# Shaping a nanobody against an AsnC family protein from Palleronia

An arginine stands out on one β-strand of the target, an AsnC family protein from Palleronia, offering both a positive charge and a long aliphatic stem. The site runs along this strand and onto a neighbouring helix. The binder is a 126-residue nanobody, numbered sequentially along its chain rather than by an antibody scheme.

Target sequence: MMNCVFIHLRCRPGSTYRVADALALKELHSELYSTSGDWDLLMKVYIPEGQDVGRFINDNFLDIEDIERSLTTLTFKAF

Starting nanobody: QVQLQESGGGLVQAGGSLRLSCAASGSIYVINLMGWYRQAPGKEREFVAGILIDGRTEYADSVKGRFTISRDNAKNTVYLQMNSLKPEDTAVYYCAVGLEFLFNKPLDREEDYDYWGQGTQVTVSS

Backbone model:
């Protein structure tokens, strides 16, 4: 079973599309958008039940050096 | 609105141990950063230890080897095991949490902590 989370990413100035390309190569997200405001990308992703979000971030995003920060929204129920 | 509940403070003789706990509740976000700060009377608040959700830790030099930070991600709870306590460790200890994951950044920057507890007193008598 999978848990859905939404991950906001802040990227180095000028790097957003390069980060988006790198994320696409990882084939992890169901949706990825560029956004306005304090964040550059919004990613919808399903994390396998039992997998720690911290491990998910470490395993998949730490090698993308242009990502500066992330914020992960919990979800509880789909309607 | 994240609420932080600290516990475990108290009076202890030099050389003793205490374990502080801080439970976070009410967050709609994953809590990536958790940490402890302390403030002695007449001094500025100072970093003690921090931990990211992936397990990376940092310690102030004054507590390295004596204090251990850990977290239980399922309970959104951070702990500080304080061993070999000294009178100089006497302070109000504050739990703090940050919502963002920090990529290749130090854990001792106060601006990265979004919510703060009310503090718990630790007093180490000589």
């Amino acid at each position: 079973m999978m848990n859905c989370v939404f991950i906001h990413l802040r990227c180095r100035p000028g790097s957003t599309y390069r980060v988006a390309d790198a994320l696409a190569l990882k084939e992890l997200h169901s949706e990825l958008y560029s956004t306005s405001g304090d964040w550059d990308l919004l990613m919808k992703v399903y994390i396998p039940e039992g997998q720690d979000v911290g491990r998910f971030i470490n395993d998949n995003f730490l090698d993308i050096e242009d990502i500066e920060r992330s914020l992960t929204t919990l979800t509880f129920k789909a309607f | 609105q994240v609420q932080l509940q600290e516990s475990g403070g108290g009076l202890v003789q030099a050389g003793g141990s205490l374990r502080l706990s801080c439970a976070a509740s009410g967050s709609i976000y994953v809590i990536n950063l958790m940490g402890w700060y302390r403030q002695a009377p007449g001094k500025e608040r100072e970093f003690v230890a921090g931990i990211l959700i992936d397990g990376r830790t940092e310690y102030a030099d004054s507590v390295k080897g004596r204090f251990t930070i850990s977290r239980d991600n399922a309970k959104n709870t951070v702990y500080l095991q304080m061993n070999s306590l000294k009178p100089e460790d006497t302070a109000v200890y504050y739990c703090a949490v940050g919502l963002e994951f920090l990529f290749n950044k130090p854990l001792d920057r106060e601006e990265d902590y979004d919510y703060w507890g009310q503090g718990t007193q630790v007093t180490v008598s000589s």

All structures here are computed, and every effect on binding is judged from those models rather than measured. Each design makes one substitution in the baseline, the best sequence so far.

## Leu99→Gln

Binder Leu99, in CDR3, only grazes target Ser70 and Leu71. With glutamine here, the nanobody is predicted to bind much more weakly. The model gives no reliable placement of the complex, so there are no new contacts to read. The leucine may support the shape of CDR3 in a way that a polar side chain cannot.

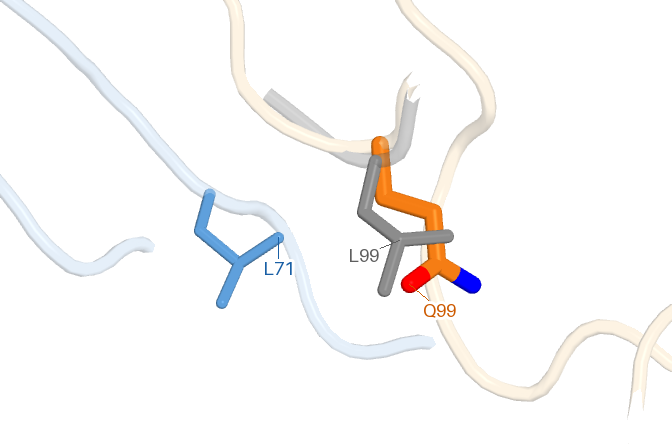
Leu99→Gln beside target Leu71, with the old side chain in gray, the new one in orange and target residues in blue. Throughout, dashed lines are the polar contacts of just the one model drawn; the discussion ignores those that don't recur across predictions.

## Ile53→Met

In CDR2, binder Ile53 rests against Gly54 of the target helix. The methionine variant is expected to be a far weaker binder, and again no dependable binding geometry emerges. Glycine leaves the helix backbone exposed, and a compact, β-branched isoleucine may fit that surface better than a long, flexible chain.

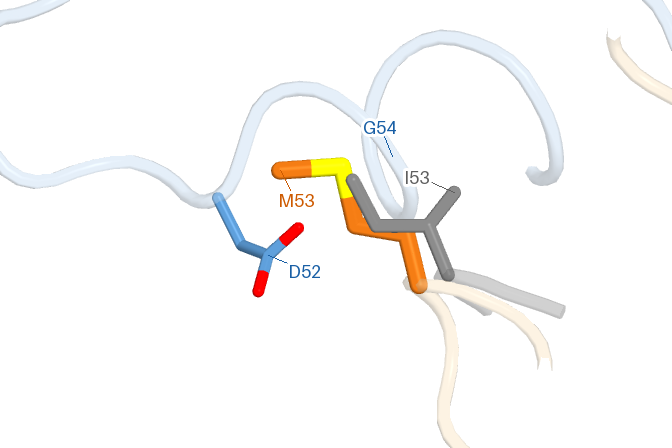
Ile53→Met near target Asp52 and Gly54.

## Glu100→Trp

Binder Glu100, in CDR3, forms a salt bridge with target Arg69, the strand's arginine, and lies against target Trp39 and Leu71. Tryptophan is predicted to weaken binding greatly, and the model cannot place this variant with confidence. The substitution removes a complementary charge and adds a bulky ring, and either could be responsible.

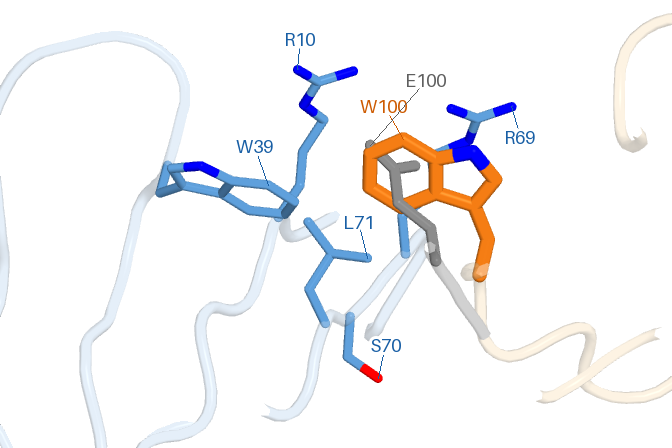
Glu100→Trp among target Arg10, Trp39, Arg69, Ser70 and Leu71.

## Leu102→Trp

Binder Leu102, also in CDR3, makes only glancing contact with target Arg69. This design is expected to bind more weakly than the baseline. The tryptophan does pack against Arg69, but binder Phe101 loses target Ile57, and binder Phe103 loses target Phe61 and Ser70. Accommodating the large ring seems to displace its neighbours.

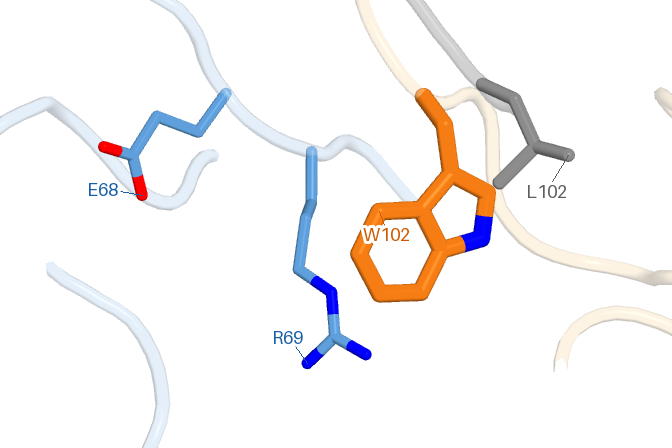
Leu102→Trp next to target Glu68 and Arg69.

## Ile53→Leu

Leucine, an isomer of isoleucine, now replaces the binder residue that rests on target Gly54. Much weaker binding is predicted, with no trustworthy model of the complex. Size and hydrophobicity hardly change, which points to shape: leucine, like methionine, lacks a branch at the β-carbon.

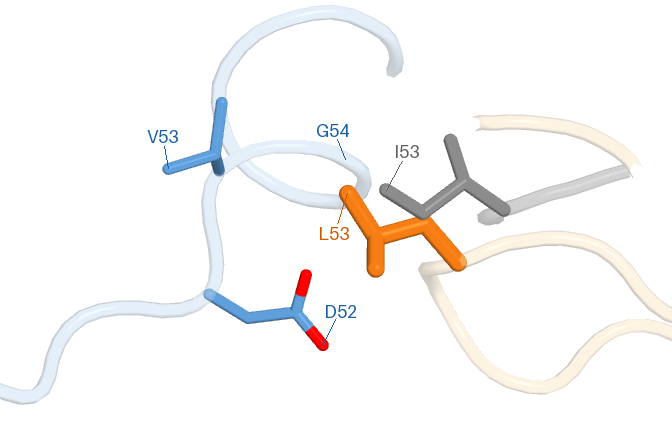
Ile53→Leu beside target Asp52, Val53 and Gly54.

## Leu102→Phe

Phenylalanine takes the place of binder Leu102, which just brushes target Arg69. Predicted binding is about the same, and the baseline keeps its leucine. The ring packs on Arg69, while binder Val30, Phe101 and Phe103 lose target Val53, Ile57 and Phe61, respectively. Gains and losses may roughly cancel with this ring, which is smaller than tryptophan's.

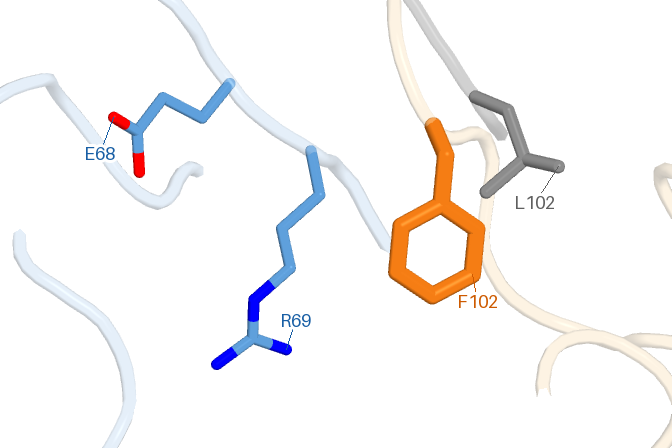
Leu102→Phe next to target Glu68 and Arg69.

## Ile28→Phe

Binder Ile28, in CDR1, meets target Leu74 through a hydrogen bond between their backbones. The phenylalanine variant is expected to bind about as well as the baseline and is not carried forward. The hydrogen bond survives, although binder Glu100 slips off target Leu71. A contact made by the main chain plausibly depends little on the side chain.

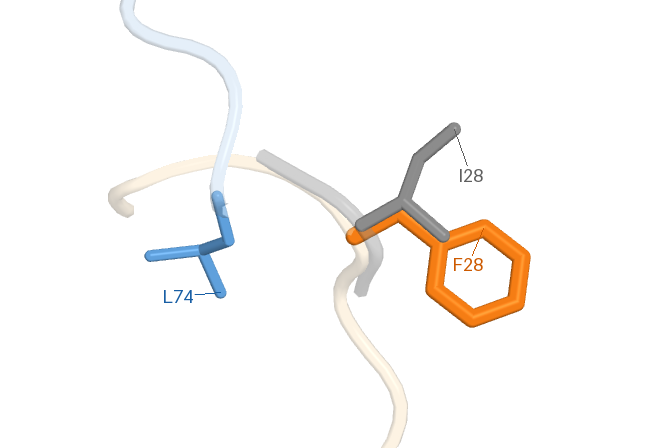
Ile28→Phe beside target Leu74.

## Lys105→Asn

Binder Lys105, in CDR3, sits at the fringe of the interface, lightly touching target Glu68 and Arg69. With asparagine, the nanobody is predicted to bind more tightly, and this design becomes the baseline. Asn105 merely skims Arg69, and binder Glu100 loses target Leu71, so the contacts do not explain the gain. Removing a positive charge near the arginine may relieve repulsion.

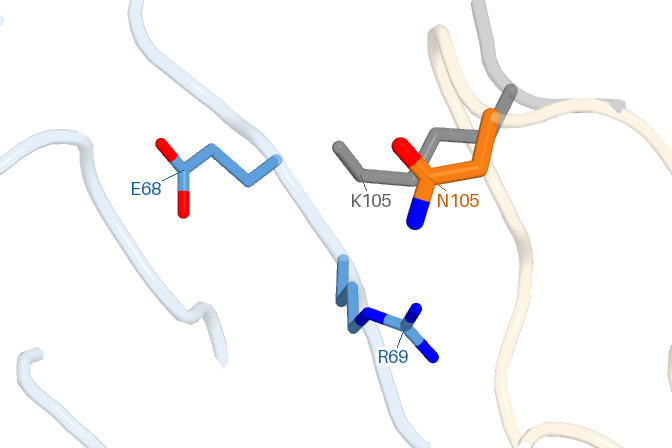
Lys105→Asn near target Glu68 and Arg69.

## Phe103→Leu

Binder Phe103 nestles between the target's helix and strand, touching Ile57, Phe61, Leu62, Ile67, Glu68, Arg69 and Ser70, and its backbone hydrogen-bonds to that of Glu68. The leucine variant is expected to be a weaker binder. The backbone bond remains, but the side-chain packing disappears, as does the salt bridge from binder Asp112 to target Arg69. Leucine is probably too small to fill this largely hydrophobic pocket.

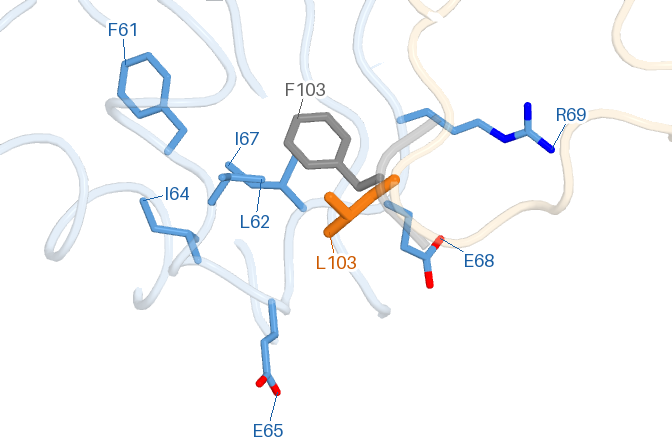
Phe103→Leu among target Phe61, Leu62, Ile67, Glu68 and Arg69.

## Phe101→Gln

Binder Phe101 covers target Ile57 and Leu62 and makes a backbone hydrogen bond with target Ser70. Weaker binding is predicted for glutamine. It keeps that bond, packs on Ser70 and hydrogen-bonds to target Asn58, but leaves the hydrophobic pair. Binder Phe103 also loses target Ile57, Phe61 and its backbone bond to Glu68. The new polar contact apparently cannot replace a ring that may also steady its neighbour.

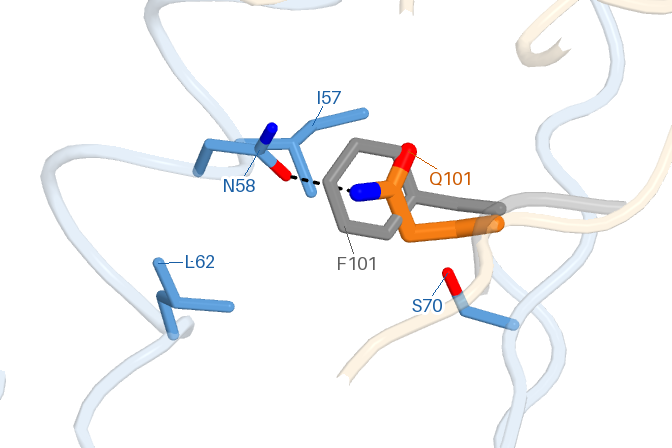
Phe101→Gln among target Ile57, Asn58, Leu62 and Ser70.

## Val30→Ser

In CDR1, binder Val30 touches target Val53, Thr72 and Leu74, and its backbone hydrogen-bonds to that of Thr72. Serine leaves the predicted binding essentially unchanged, so valine stays. Ser30 keeps the packing and backbone bond with Thr72 but gives up Val53 and Leu74, while binder Phe101 loses target Leu62. As at position 28, the main chain seems to matter more than the side chain.

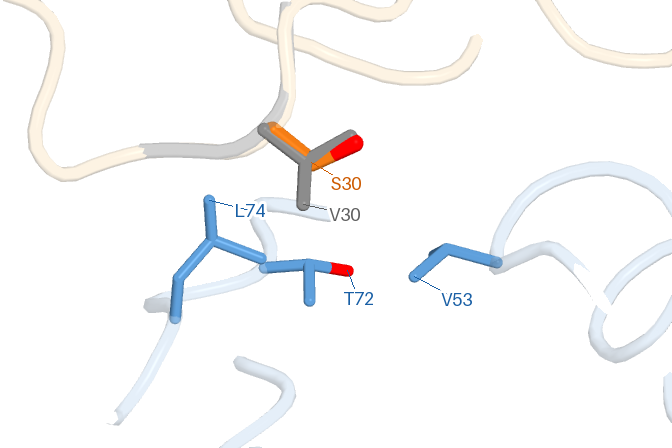
Val30→Ser beside target Val53, Thr72 and Leu74.

## Leu102→Tyr

In the present baseline, binder Leu102 lies just within reach of target Glu68 and Arg69. The tyrosine design is predicted to bind more weakly. Its ring packs on Arg69, but despite small gains elsewhere, binder Val30 loses target Val53 and binder Phe103 loses target Ile57 and Ser70. Every aromatic tried here reaches the arginine without a predicted benefit, and those larger than phenylalanine may disturb the loop too much.

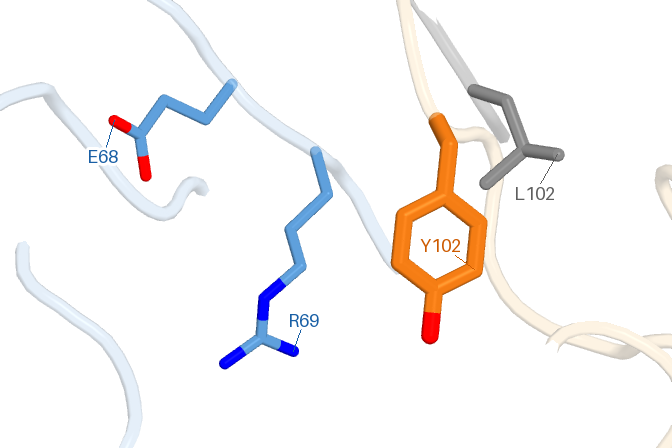
Leu102→Tyr next to target Glu68 and Arg69.

## Asp112→Tyr

Binder Asp112, late in CDR3, shares target Arg69 with binder Glu100, each forming a salt bridge. A far weaker binder is expected when tyrosine replaces the aspartate. The ring scarcely reaches Arg69, binder Phe101 loses target Leu62 while gaining Gly54, and binder Phe103 loses its backbone bond to target Glu68. The charge pair likely helps hold the whole loop in position.

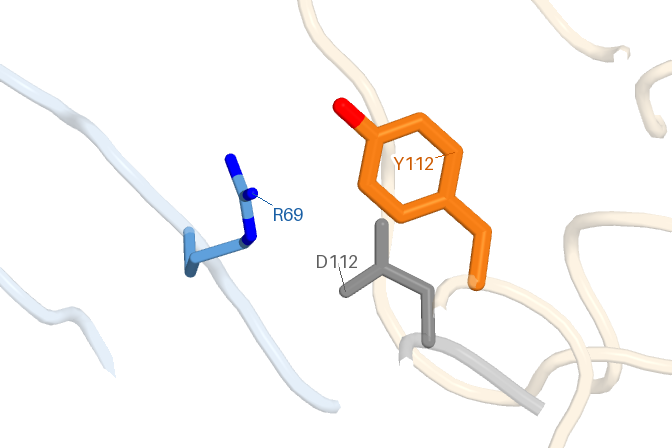
Asp112→Tyr beside target Arg69.

## Tyr29→His

Binder Tyr29, in CDR1, lies across target Leu71 and Thr73. Histidine is predicted to make the nanobody bind more tightly, and it joins Asn105 in the baseline. The smaller ring preserves both packing contacts and adds a hydrogen bond to Thr73. That is the likely source of the gain, since imidazole offers a flat face for leucine and polar nitrogens suited to a threonine.

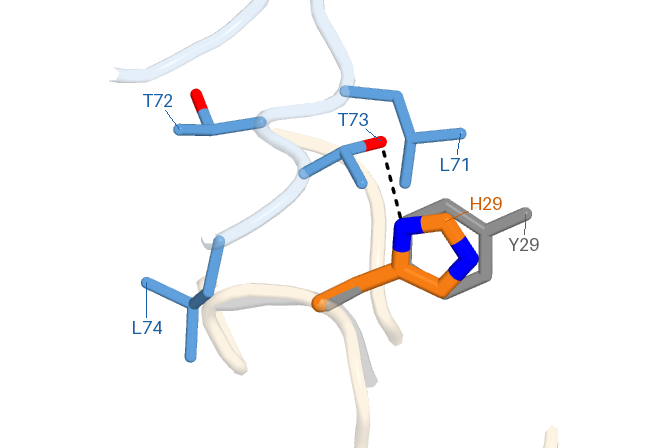
Tyr29→His along target Leu71, Thr72, Thr73 and Leu74.

## Ile53→Leu with His29 and Asn105

Binder Ile53 still rests on target Gly54 when leucine is tried in this newer baseline. The design is again predicted to bind much more weakly. This time the contacts can be read: Leu53 touches Gly54 and binder Asp54 gains a hydrogen bond to target Asn58, but binder Phe101 loses target Leu62 and binder Phe103 loses packing on target Glu68 and Ser70. The altered branching may shift how the whole nanobody sits.

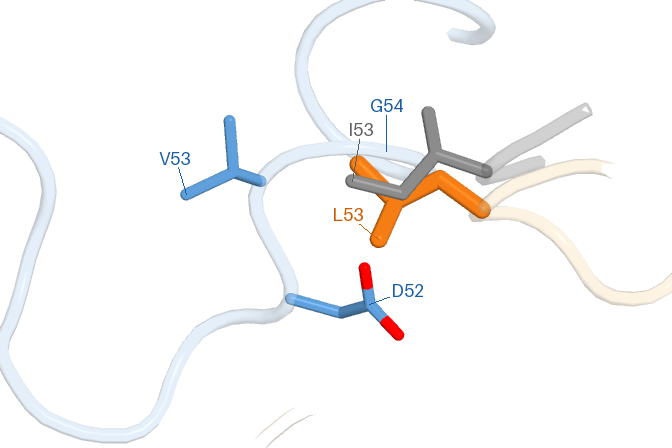
Ile53→Leu in the newer baseline, beside target Asp52, Val53 and Gly54.

## Phe103→Tyr

Tyrosine adds a hydroxyl to binder Phe103, which in this baseline contacts target Phe61, Leu62 and Ile67 through Ser70. The result is expected to be a weaker binder. Tyr103 keeps most of the packing and the backbone bond to target Glu68, and it gains a hydrogen bond to Ser70, but it loses Phe61. Taken with the leucine variant, this suggests a pocket that prefers a full-sized, nonpolar ring.

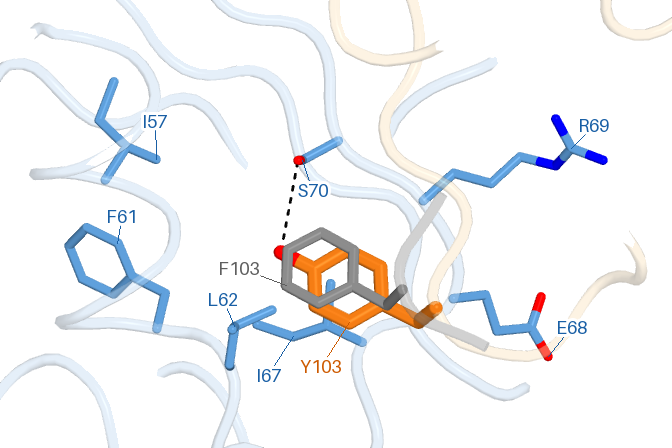
Phe103→Tyr among target Ile57, Phe61, Leu62, Ile67, Glu68, Arg69 and Ser70.

## Asp54→Asn

Binder Asp54, in CDR2, leans on target Asn58, though in this baseline without the hydrogen bond it made at the start. Tighter binding is predicted for asparagine, which is carried forward. Asn54 hydrogen-bonds to Asn58 and packs on both it and target Gly54, while binder Ile53 now reaches target Val53. A neutral amide can donate as well as accept hydrogen bonds and is easier to bury than a carboxylate, which may let CDR2 settle against the helix.

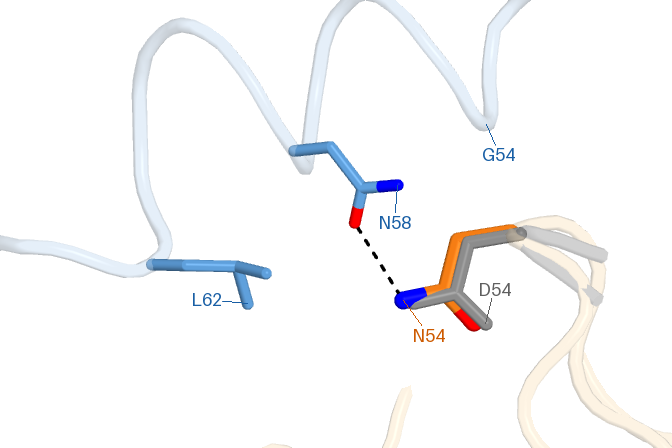
Asp54→Asn beside target Gly54, Asn58 and Leu62.

## The resulting nanobody

The best design combines Tyr29→His, Asp54→Asn and Lys105→Asn. It is predicted to bind much more tightly than the starting nanobody, and its interface is modelled with confidence.

Final nanobody: QVQLQESGGGLVQAGGSLRLSCAASGSIHVINLMGWYRQAPGKEREFVAGILINGRTEYADSVKGRFTISRDNAKNTVYLQMNSLKPEDTAVYYCAVGLEFLFNNPLDREEDYDYWGQGTQVTVSS

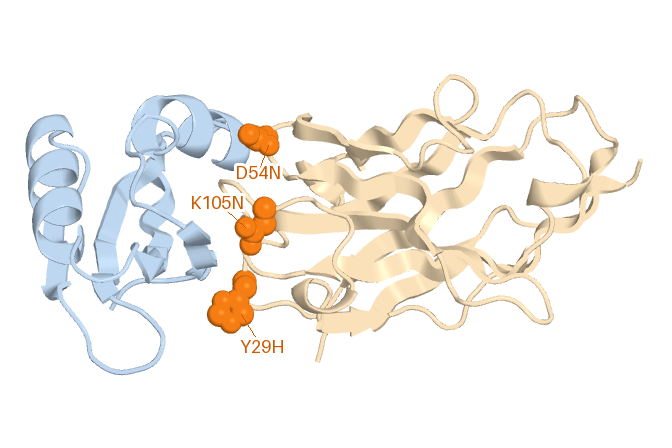
The final complex, with the target in pale blue, the binder in pale orange and the side chains that differ from the start as orange spheres.

## What the target wants from a binder

The predictions favor a binder that follows the target strand with backbone hydrogen bonds, from binder positions 28, 30, 101 and 103 to target Leu74, Thr72, Ser70 and Glu68, respectively. The side chains at 28 and 30 tolerate the changes tried. Positions 101 and 103 do best with phenylalanine, covering the hydrophobic patch of target Ile57, Phe61, Leu62 and Ile67.

Around target Arg69, the models favor acidic binder residues, Glu100 and Asp112, and a neutral asparagine over lysine at 105. In the final model, Glu100 also pairs with target Arg10. Elsewhere they favor β-branched isoleucine at binder position 53 against the helix glycine, asparagine at 54 facing target Asn58, and histidine at 29 facing target Thr73.

The predictions argue against replacing either acid with an aromatic ring, putting glutamine at 99 or 101, using methionine or leucine at 53, enlarging 102 beyond phenylalanine, and shrinking or hydroxylating the ring at 103. A new contact appears to help only when the existing packing is largely preserved.